# Side-chain swaps in a nanobody against a putative quinol monooxygenase

The target is a putative quinol monooxygenase from Sphingomonas, or possibly one domain of it. The site combines helical surface with a neighboring strand and loops, and presents nonpolar side chains, exposed backbone and positive charge. The binder is a 120-residue nanobody, numbered sequentially rather than by an antibody scheme.

Target sequence: MIVITGSVTARAGSIEALRAEGLAHSMRSRAEDGCLSHRCYVDAEAPARLFFYEEWRDMAAVEAHFAHPDTPKVMAAIRNYAVASDGPTLLDATPVIR

Starting nanobody: QVQLQESGGGLVQAGGSLRLSCAASGSIKKFKKMDWDRQAPGKQRELVATITSDGKTKYADSVKGRFTISRDNAKNTVYLQMNSLKPEDTAVYYCNAEKEILRGLYGIYWGQGTQVTVSS

Folding the sequences together gives this model.
Amino acid sequence: MIVITGSVTARAGSIEALRAEGLAHSMRSRAEDGCLSHRCYVDAEAPARLFFYEEWRDMAAVEAHFAHPDTPKVMAAIRNYAVASDGPTLLDATPVIR
Amino acid sequence: QVQLQESGGGLVQAGGSLRLSCAASGSIKKFKKMDWDRQAPGKQRELVATITSDGKTKYADSVKGRFTISRDNAKNTVYLQMNSLKPEDTAVYYCNAEKEILRGLYGIYWGQGTQVTVSS
């Protein structure tokens, strides 16, 4: 299982637009083959920061996700509305408890 | 994580020139695209100039003929030469870059911005 994490921090006045696109991106991504979960969260300590948590079956699913025709939409939103990012981080993960 | 740092902003009289620099903490050869954007008070952020990894450039109509984007891969730096400056060029100028991390995965990185003020 591949875990992807990342965060983006919105420019002043842009958090609502960035959050709306982040939500749309997560909703579209959950319909993709090999997507096990994909969610966008607001950081409780930094309300302008969005955190993405994603679980994918394998690297083939991840590569298909990044090549997806809709991926440029969220990248354009990040470019237009964000001023900082952290990640993405990809982990090869095995659940300790099944 | 790539860090971008802009420099070269300041106060200049109309008709003057400035050269902005954007220094990257790593090799810019792997950056697919690097841009200069600007944001004036109360306005939306706008693209000013783009340079791709193969050296192709694009400019906003408002700066064509006055601004030149260039890159120096040996110094991992992108430049914006700004000539014939006008008061409407007053803005915070941001450098940003898109780097391929894995096949199909791009990271986007921003500088903190540098203020350019053009007095009439």

At the outset, the binder's CDR3 loop lies across target Phe66, Met75, Ile78 and Pro88, and its framework residue Trp110 covers the target from Ile78 and Arg79 through Ala82 to Ser85. Binder Asp35 and Glu98 form salt bridges with target Arg79. Like charges also meet: binder Lys33 is near Arg79, and binder Arg45 rests against target Arg11.

All structures and outcomes here are computed, not measured. Each step makes one swap in the best design so far, called the reference.

## 1. I108F

Binder Ile108, in CDR3, lies against target Met75, Ile78 and Arg79 and makes a backbone hydrogen bond to Ser85. With I108F in place, predicted binding rises, and the variant becomes the reference.

Phenylalanine keeps these contacts. Binder Tyr106 now also meets target Met75, and binder Trp110 gains a hydrogen bond to the backbone of target Ala82. The broad ring probably covers this nonpolar helical patch more fully.

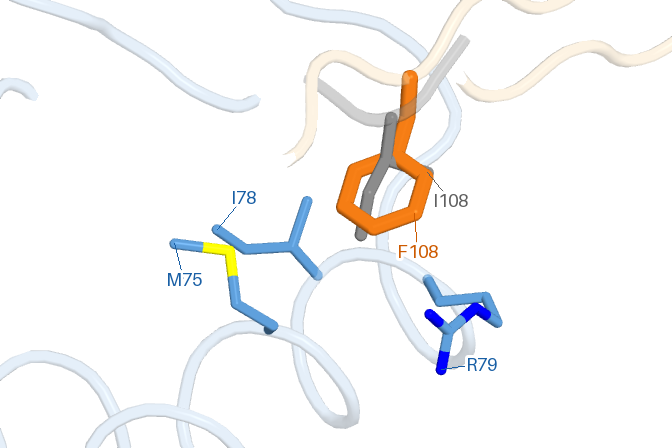
I108F beside target Met75, Ile78 and Arg79, with the old side chain gray, the new one orange and target residues blue. Here and below, any dashes link polar atoms that lie close in one sampled model; the text counts only contacts that most of the models share.

## 2. R103I

Arg103, in the binder's CDR3, only grazes target Phe66 and Ala67. With R103I, the modelled hold on the target is essentially unchanged, and the reference stands.

Isoleucine is just as peripheral, which suggests that the arginine's charge contributes little.

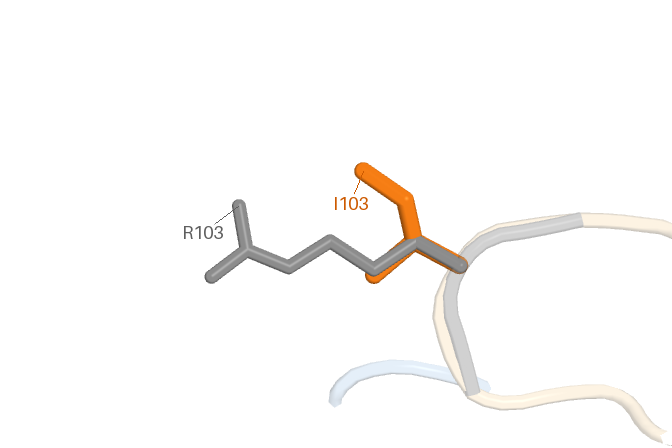
R103I, with no target residue near enough to be drawn.

## 3. G104I

Gly104, next along the binder's loop, lightly touches target Phe66, Thr71 and Met75. Predicted affinity with G104I falls far below that of the reference, and the swap is discarded.

The variant cannot be placed reliably on the target. Glycine permits backbone angles that a branched residue resists, and the loop may depend on them.

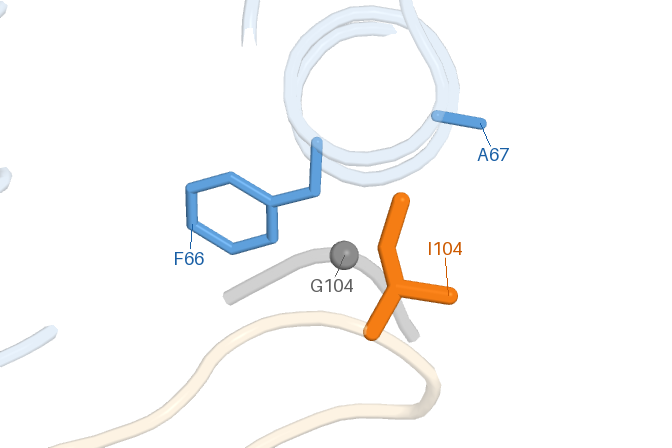
G104I with target Phe66 and Ala67.

## 4. E98W

Binder Glu98, near the start of CDR3, forms a salt bridge with target Arg79. The E98W variant is expected to lose affinity, so glutamate stays.

Tryptophan only brushes the arginine, which pairs with binder Asp35 instead. That pairing apparently does not make up for exchanging a complementary charge for a bulky, neutral ring.

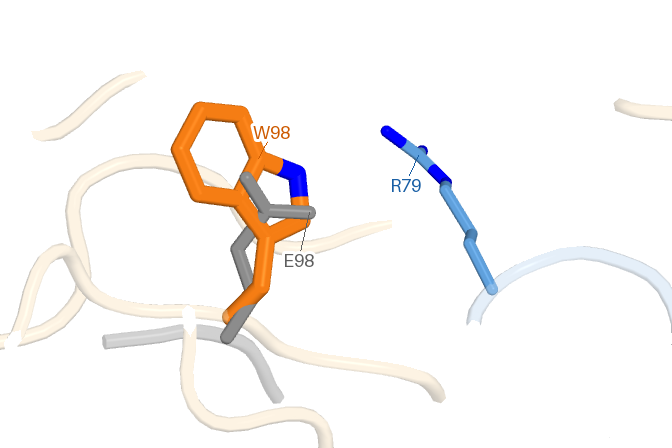
E98W with target Arg79.

## 5. L102P

Leu102, in the binder's CDR3, makes glancing contact with target Met59, Val62, Phe66 and Leu90. With L102P in place, computed binding falls steeply, and leucine is kept.

No dependable bound arrangement emerges. Proline restricts the backbone and removes an amide hydrogen, so a distorted loop is a likelier cause than the loss of such light contacts.

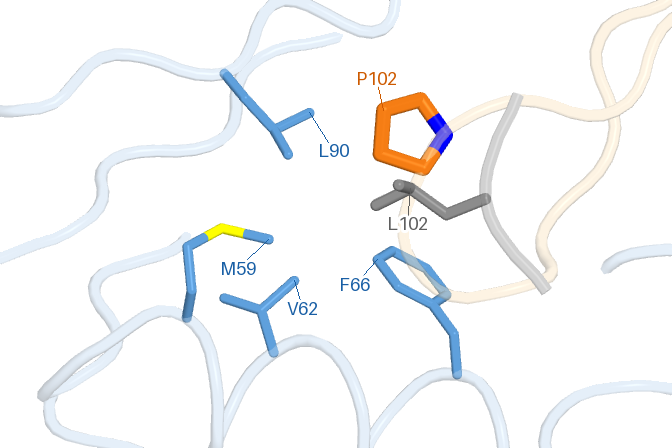
L102P laid onto the earlier design's pose, with target Met59, Val62, Phe66 and Leu90.

## 6. G104S

Serine replaces binder Gly104, which skims target Phe66, Thr71 and Met75. With G104S, the predicted hold loosens greatly, and the reference is retained.

Serine just reaches target Phe66 and Ala67, while binder Tyr106 loses its packing against target Met75. So large a penalty from so small a side chain points to loop shape more than bulk.

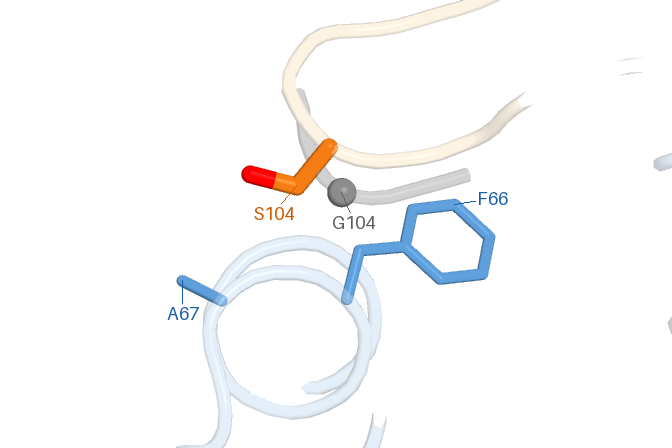
G104S with target Phe66 and Ala67.

## 7. Y106K

Binder Tyr106, in CDR3, rests on target Met75. Y106K improves predicted affinity over the reference and is carried forward.

Lysine has little contact with Met75, but the interface rearranges. Binder Asp35 and Asp37 now form salt bridges with target Arg79 in place of binder Glu98, and binder Trp110 hydrogen-bonds to that arginine's backbone. Binder Phe108 loses its backbone bond to target Ser85. The gain seems indirect, perhaps from a better seating around Arg79.

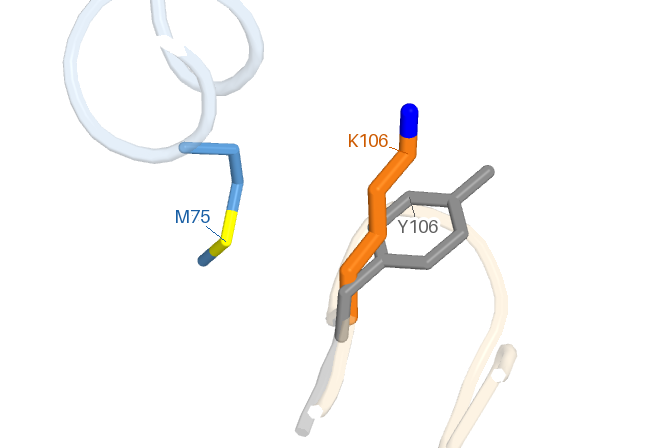
Y106K with target Met75.

## 8. R103W

Tryptophan replaces binder Arg103, on the fringe of target Phe66 and Ala67. The R103W variant is predicted to lose a great deal of affinity and is set aside.

The ring lies against target Met59, Glu63, Phe66 and Ala67, so the added contacts do not explain the loss. Since isoleucine was tolerated, the larger ring may strain the loop's fit.

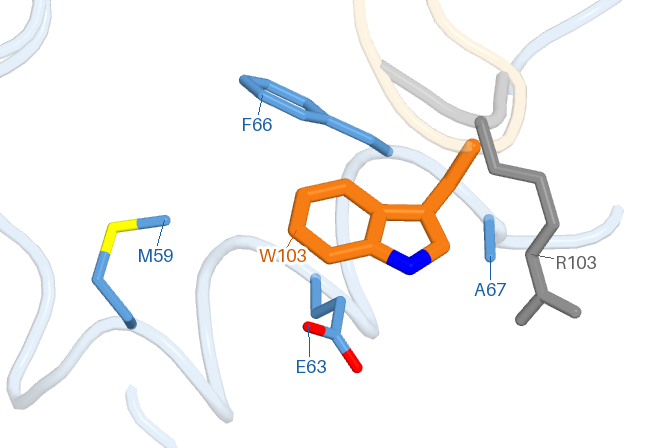
R103W with target Met59, Glu63, Phe66 and Ala67.

## 9. G104N

Asparagine replaces binder Gly104, at the edge of target Phe66, Thr71 and Met75. With G104N in place, modelled binding falls, and glycine remains.

Asparagine settles against target Phe66 and Ala67. It accommodates glycine-like backbone angles better than most residues, but perhaps not well enough here.

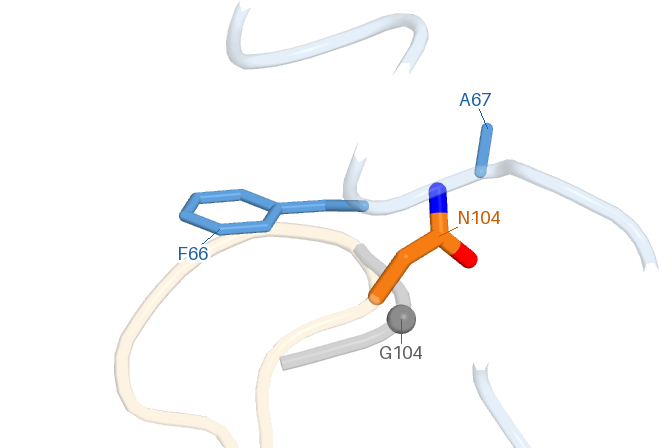
G104N with target Phe66 and Ala67.

## 10. G107K

Gly107, in the binder's CDR3, has no lasting contact with the target. With G107K, the predicted hold tightens, and this variant becomes the reference.

Lysine hydrogen-bonds to target Ser85 and the backbone of Gly87, and lies along Pro88, where binder Ile101 gives up its packing. It plausibly suits this spot because its hydrocarbon stem can cover proline while its amino group reaches oxygen atoms.

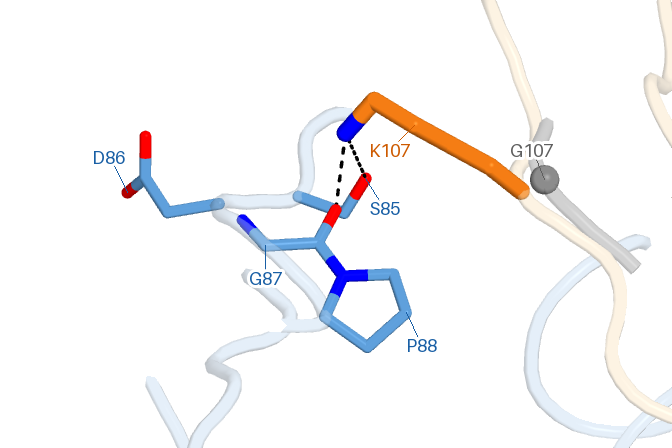
G107K with target Ser85, Asp86, Gly87 and Pro88.

## 11. G104Y

Tyrosine replaces binder Gly104, which lies in faint contact with target Phe66, Thr71 and Met75. G104Y diminishes computed affinity relative to the reference and is not adopted.

Tyrosine packs against target Phe66 and Ala67, and binder Ile101 returns to target Pro88. Small, branched, polar and aromatic replacements have all fared worse than glycine, consistent with a backbone requirement.

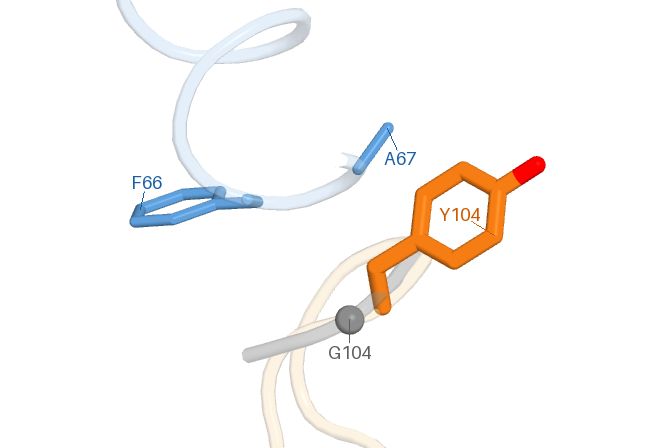
G104Y with target Phe66 and Ala67.

## 12. I101W

Binder Ile101, in CDR3, now only skirts target Pro88. The I101W variant is expected to lose affinity, so isoleucine stays.

Tryptophan covers Pro88, while binder Leu105 leaves that proline and gains contact with target Met75. The ring may simply displace a neighbor that fitted better.

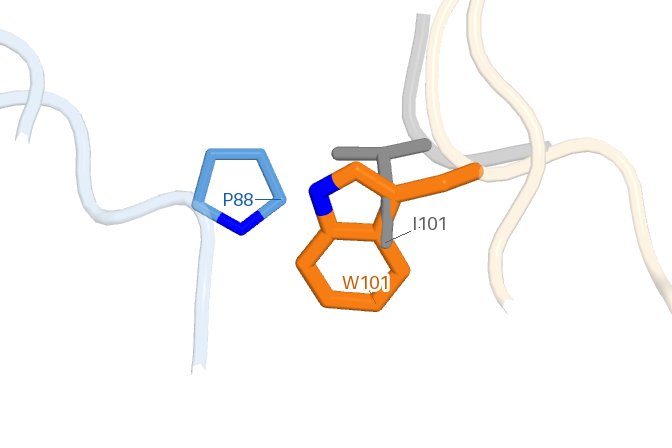
I101W with target Pro88.

## 13. D35H

Binder Asp35, at the end of CDR1, forms a salt bridge with target Arg79. With D35H in place, predicted binding stays about level, and the reference is unchanged.

Histidine lies against the arginine, and binder Asn96 gains a hydrogen bond to it. These contacts, together with the remaining bridge from binder Asp37, probably offset the lost charge.

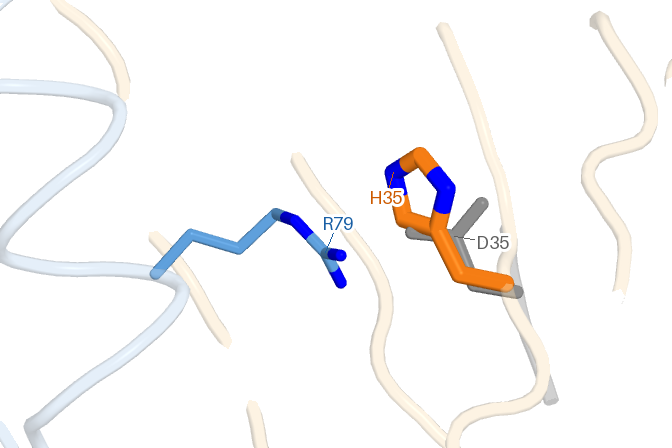
D35H with target Arg79.

## 14. L105M

Binder Leu105, in CDR3, nestles against target Phe66 and Pro88. With L105M, the modelled hold loosens, and leucine is kept.

Methionine keeps both partners and adds target Met75, while binder Ile101 and Leu102 pack against target Pro88 and Phe66, respectively. The contacts do not account for the decline, though a more flexible chain may fit less snugly.

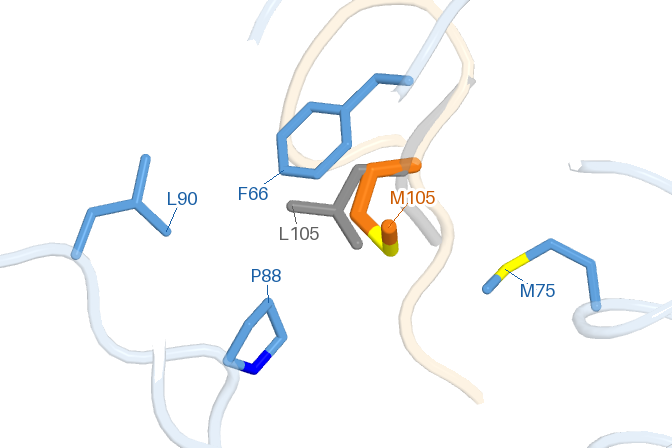
L105M with target Phe66, Met75, Pro88 and Leu90.

## 15. F108I

This swap restores isoleucine in place of binder Phe108, which covers target Met75, Ile78 and Arg79. F108I sharply diminishes predicted affinity, and the reference stands.

Isoleucine packs only against Met75, although the backbone bond to target Ser85 returns. Binder Lys107 and Trp110 lose their hydrogen bonds to the target backbone. New contacts from binder Gln39 to target Arg11, and from binder Arg45 to the backbone of target Ala82, do not compensate. The phenyl ring appears to position its neighbors as well as cover the helix.

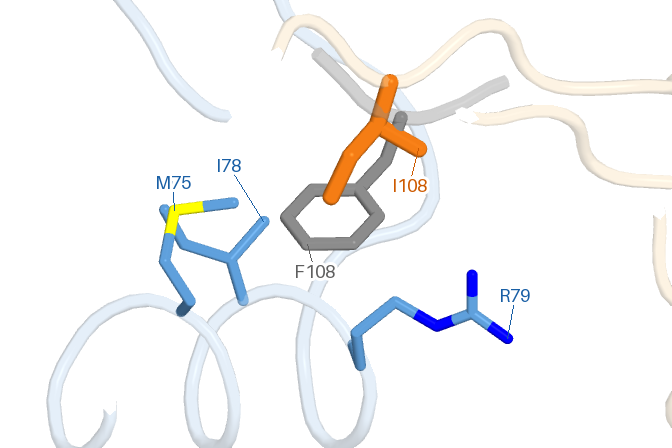
F108I with target Met75, Ile78 and Arg79.

## 16. L105I

Isoleucine replaces binder Leu105, which sits on target Phe66 and Pro88. The L105I variant is predicted to lose affinity and is dropped.

Both contacts persist. Binder Ile101 gains packing with target Pro88, and binder Leu102 with target Phe66 and Leu90, but binder Lys107 loses its bond to the backbone of target Gly87. Branching closer to the main chain may shift the loop.

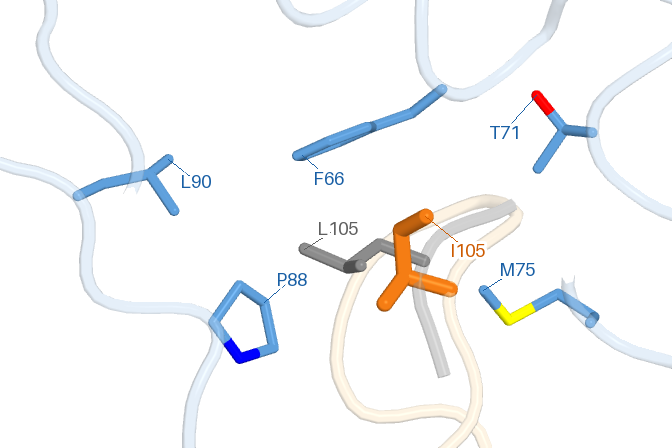
L105I with target Phe66, Thr71, Met75, Pro88 and Leu90.

## 17. N96S

Binder Asn96, at the base of CDR3, has only slight contact with target Arg79. With N96S in place, computed binding stays roughly level, so asparagine remains.

Serine is equally marginal. Binder Asp35 and Lys106 gain packing against target Arg79 and Met75, respectively, and binder Phe108 recovers its backbone bond to target Ser85. These adjustments apparently bring no net benefit.

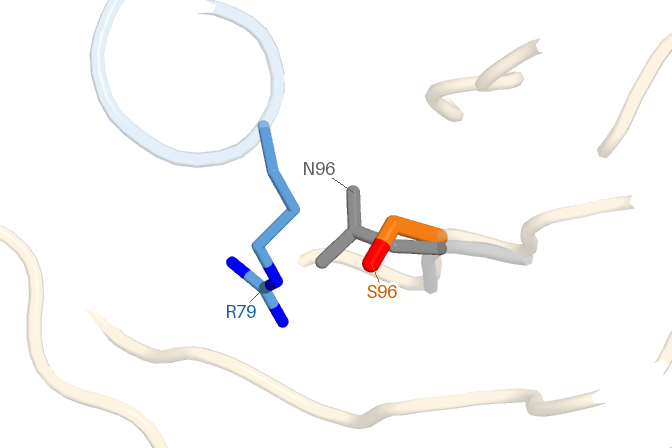
N96S with target Arg79.

## 18. L105Y

Tyrosine replaces binder Leu105, between target Phe66 and Pro88. With L105Y, the predicted hold loosens, and the reference is retained.

Tyrosine touches both residues and target Met75, while binder Ile101 and Leu102 again close on target Pro88 and Phe66. Every replacement tried here adds contacts yet fares worse, suggesting that leucine's particular shape matters.

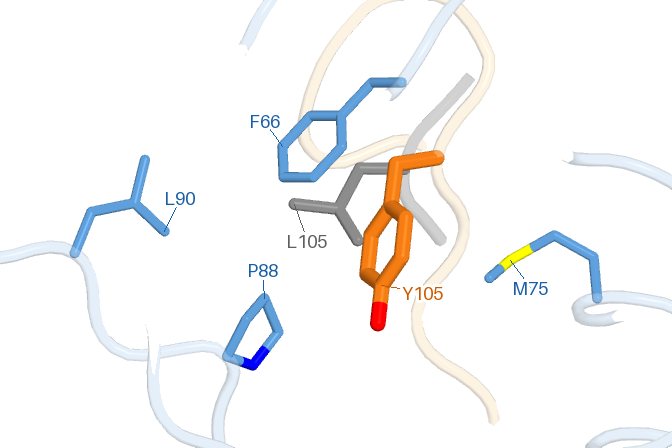
L105Y with target Phe66, Met75, Pro88 and Leu90.

## What the target asks of a binder

The best design carries I108F, Y106K and G107K. It is predicted to bind far better than the starting nanobody, and its interface is modelled with confidence.

Final nanobody: QVQLQESGGGLVQAGGSLRLSCAASGSIKKFKKMDWDRQAPGKQRELVATITSDGKTKYADSVKGRFTISRDNAKNTVYLQMNSLKPEDTAVYYCNAEKEILRGLKKFYWGQGTQVTVSS

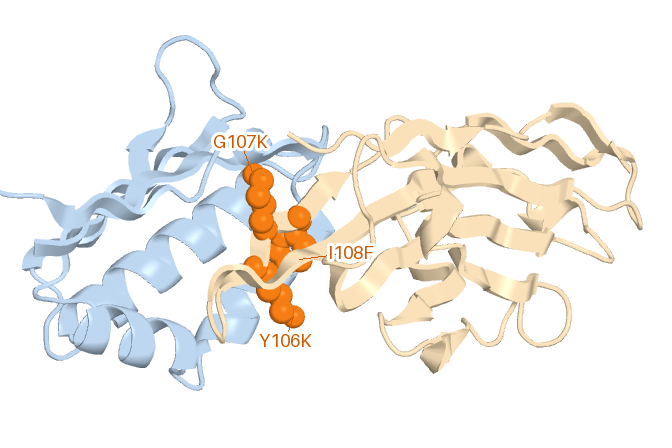
The whole final complex, with the target pale blue, the binder pale orange and side chains that differ from the start as orange spheres.

The predictions favor phenylalanine at binder position 108, over target Met75, Ile78 and Arg79, and leucine at 105, against target Phe66 and Pro88. They favor lysine at 107, reaching target Ser85, Gly87 and Pro88, and lysine over tyrosine at 106, probably for indirect reasons. Binder Trp110, though never varied, adds broad packing and hydrogen bonds to the target backbone. Target Arg79 is met by acidic partners, binder Asp35 and Asp37, although histidine serves about as well at 35.

The predictions disfavor replacing binder Gly104, placing proline at 102, and introducing tryptophan at 98, 101 or 103. On this surface, extra contact is expected to help only when CDR3 can make it without upsetting the fit it already has.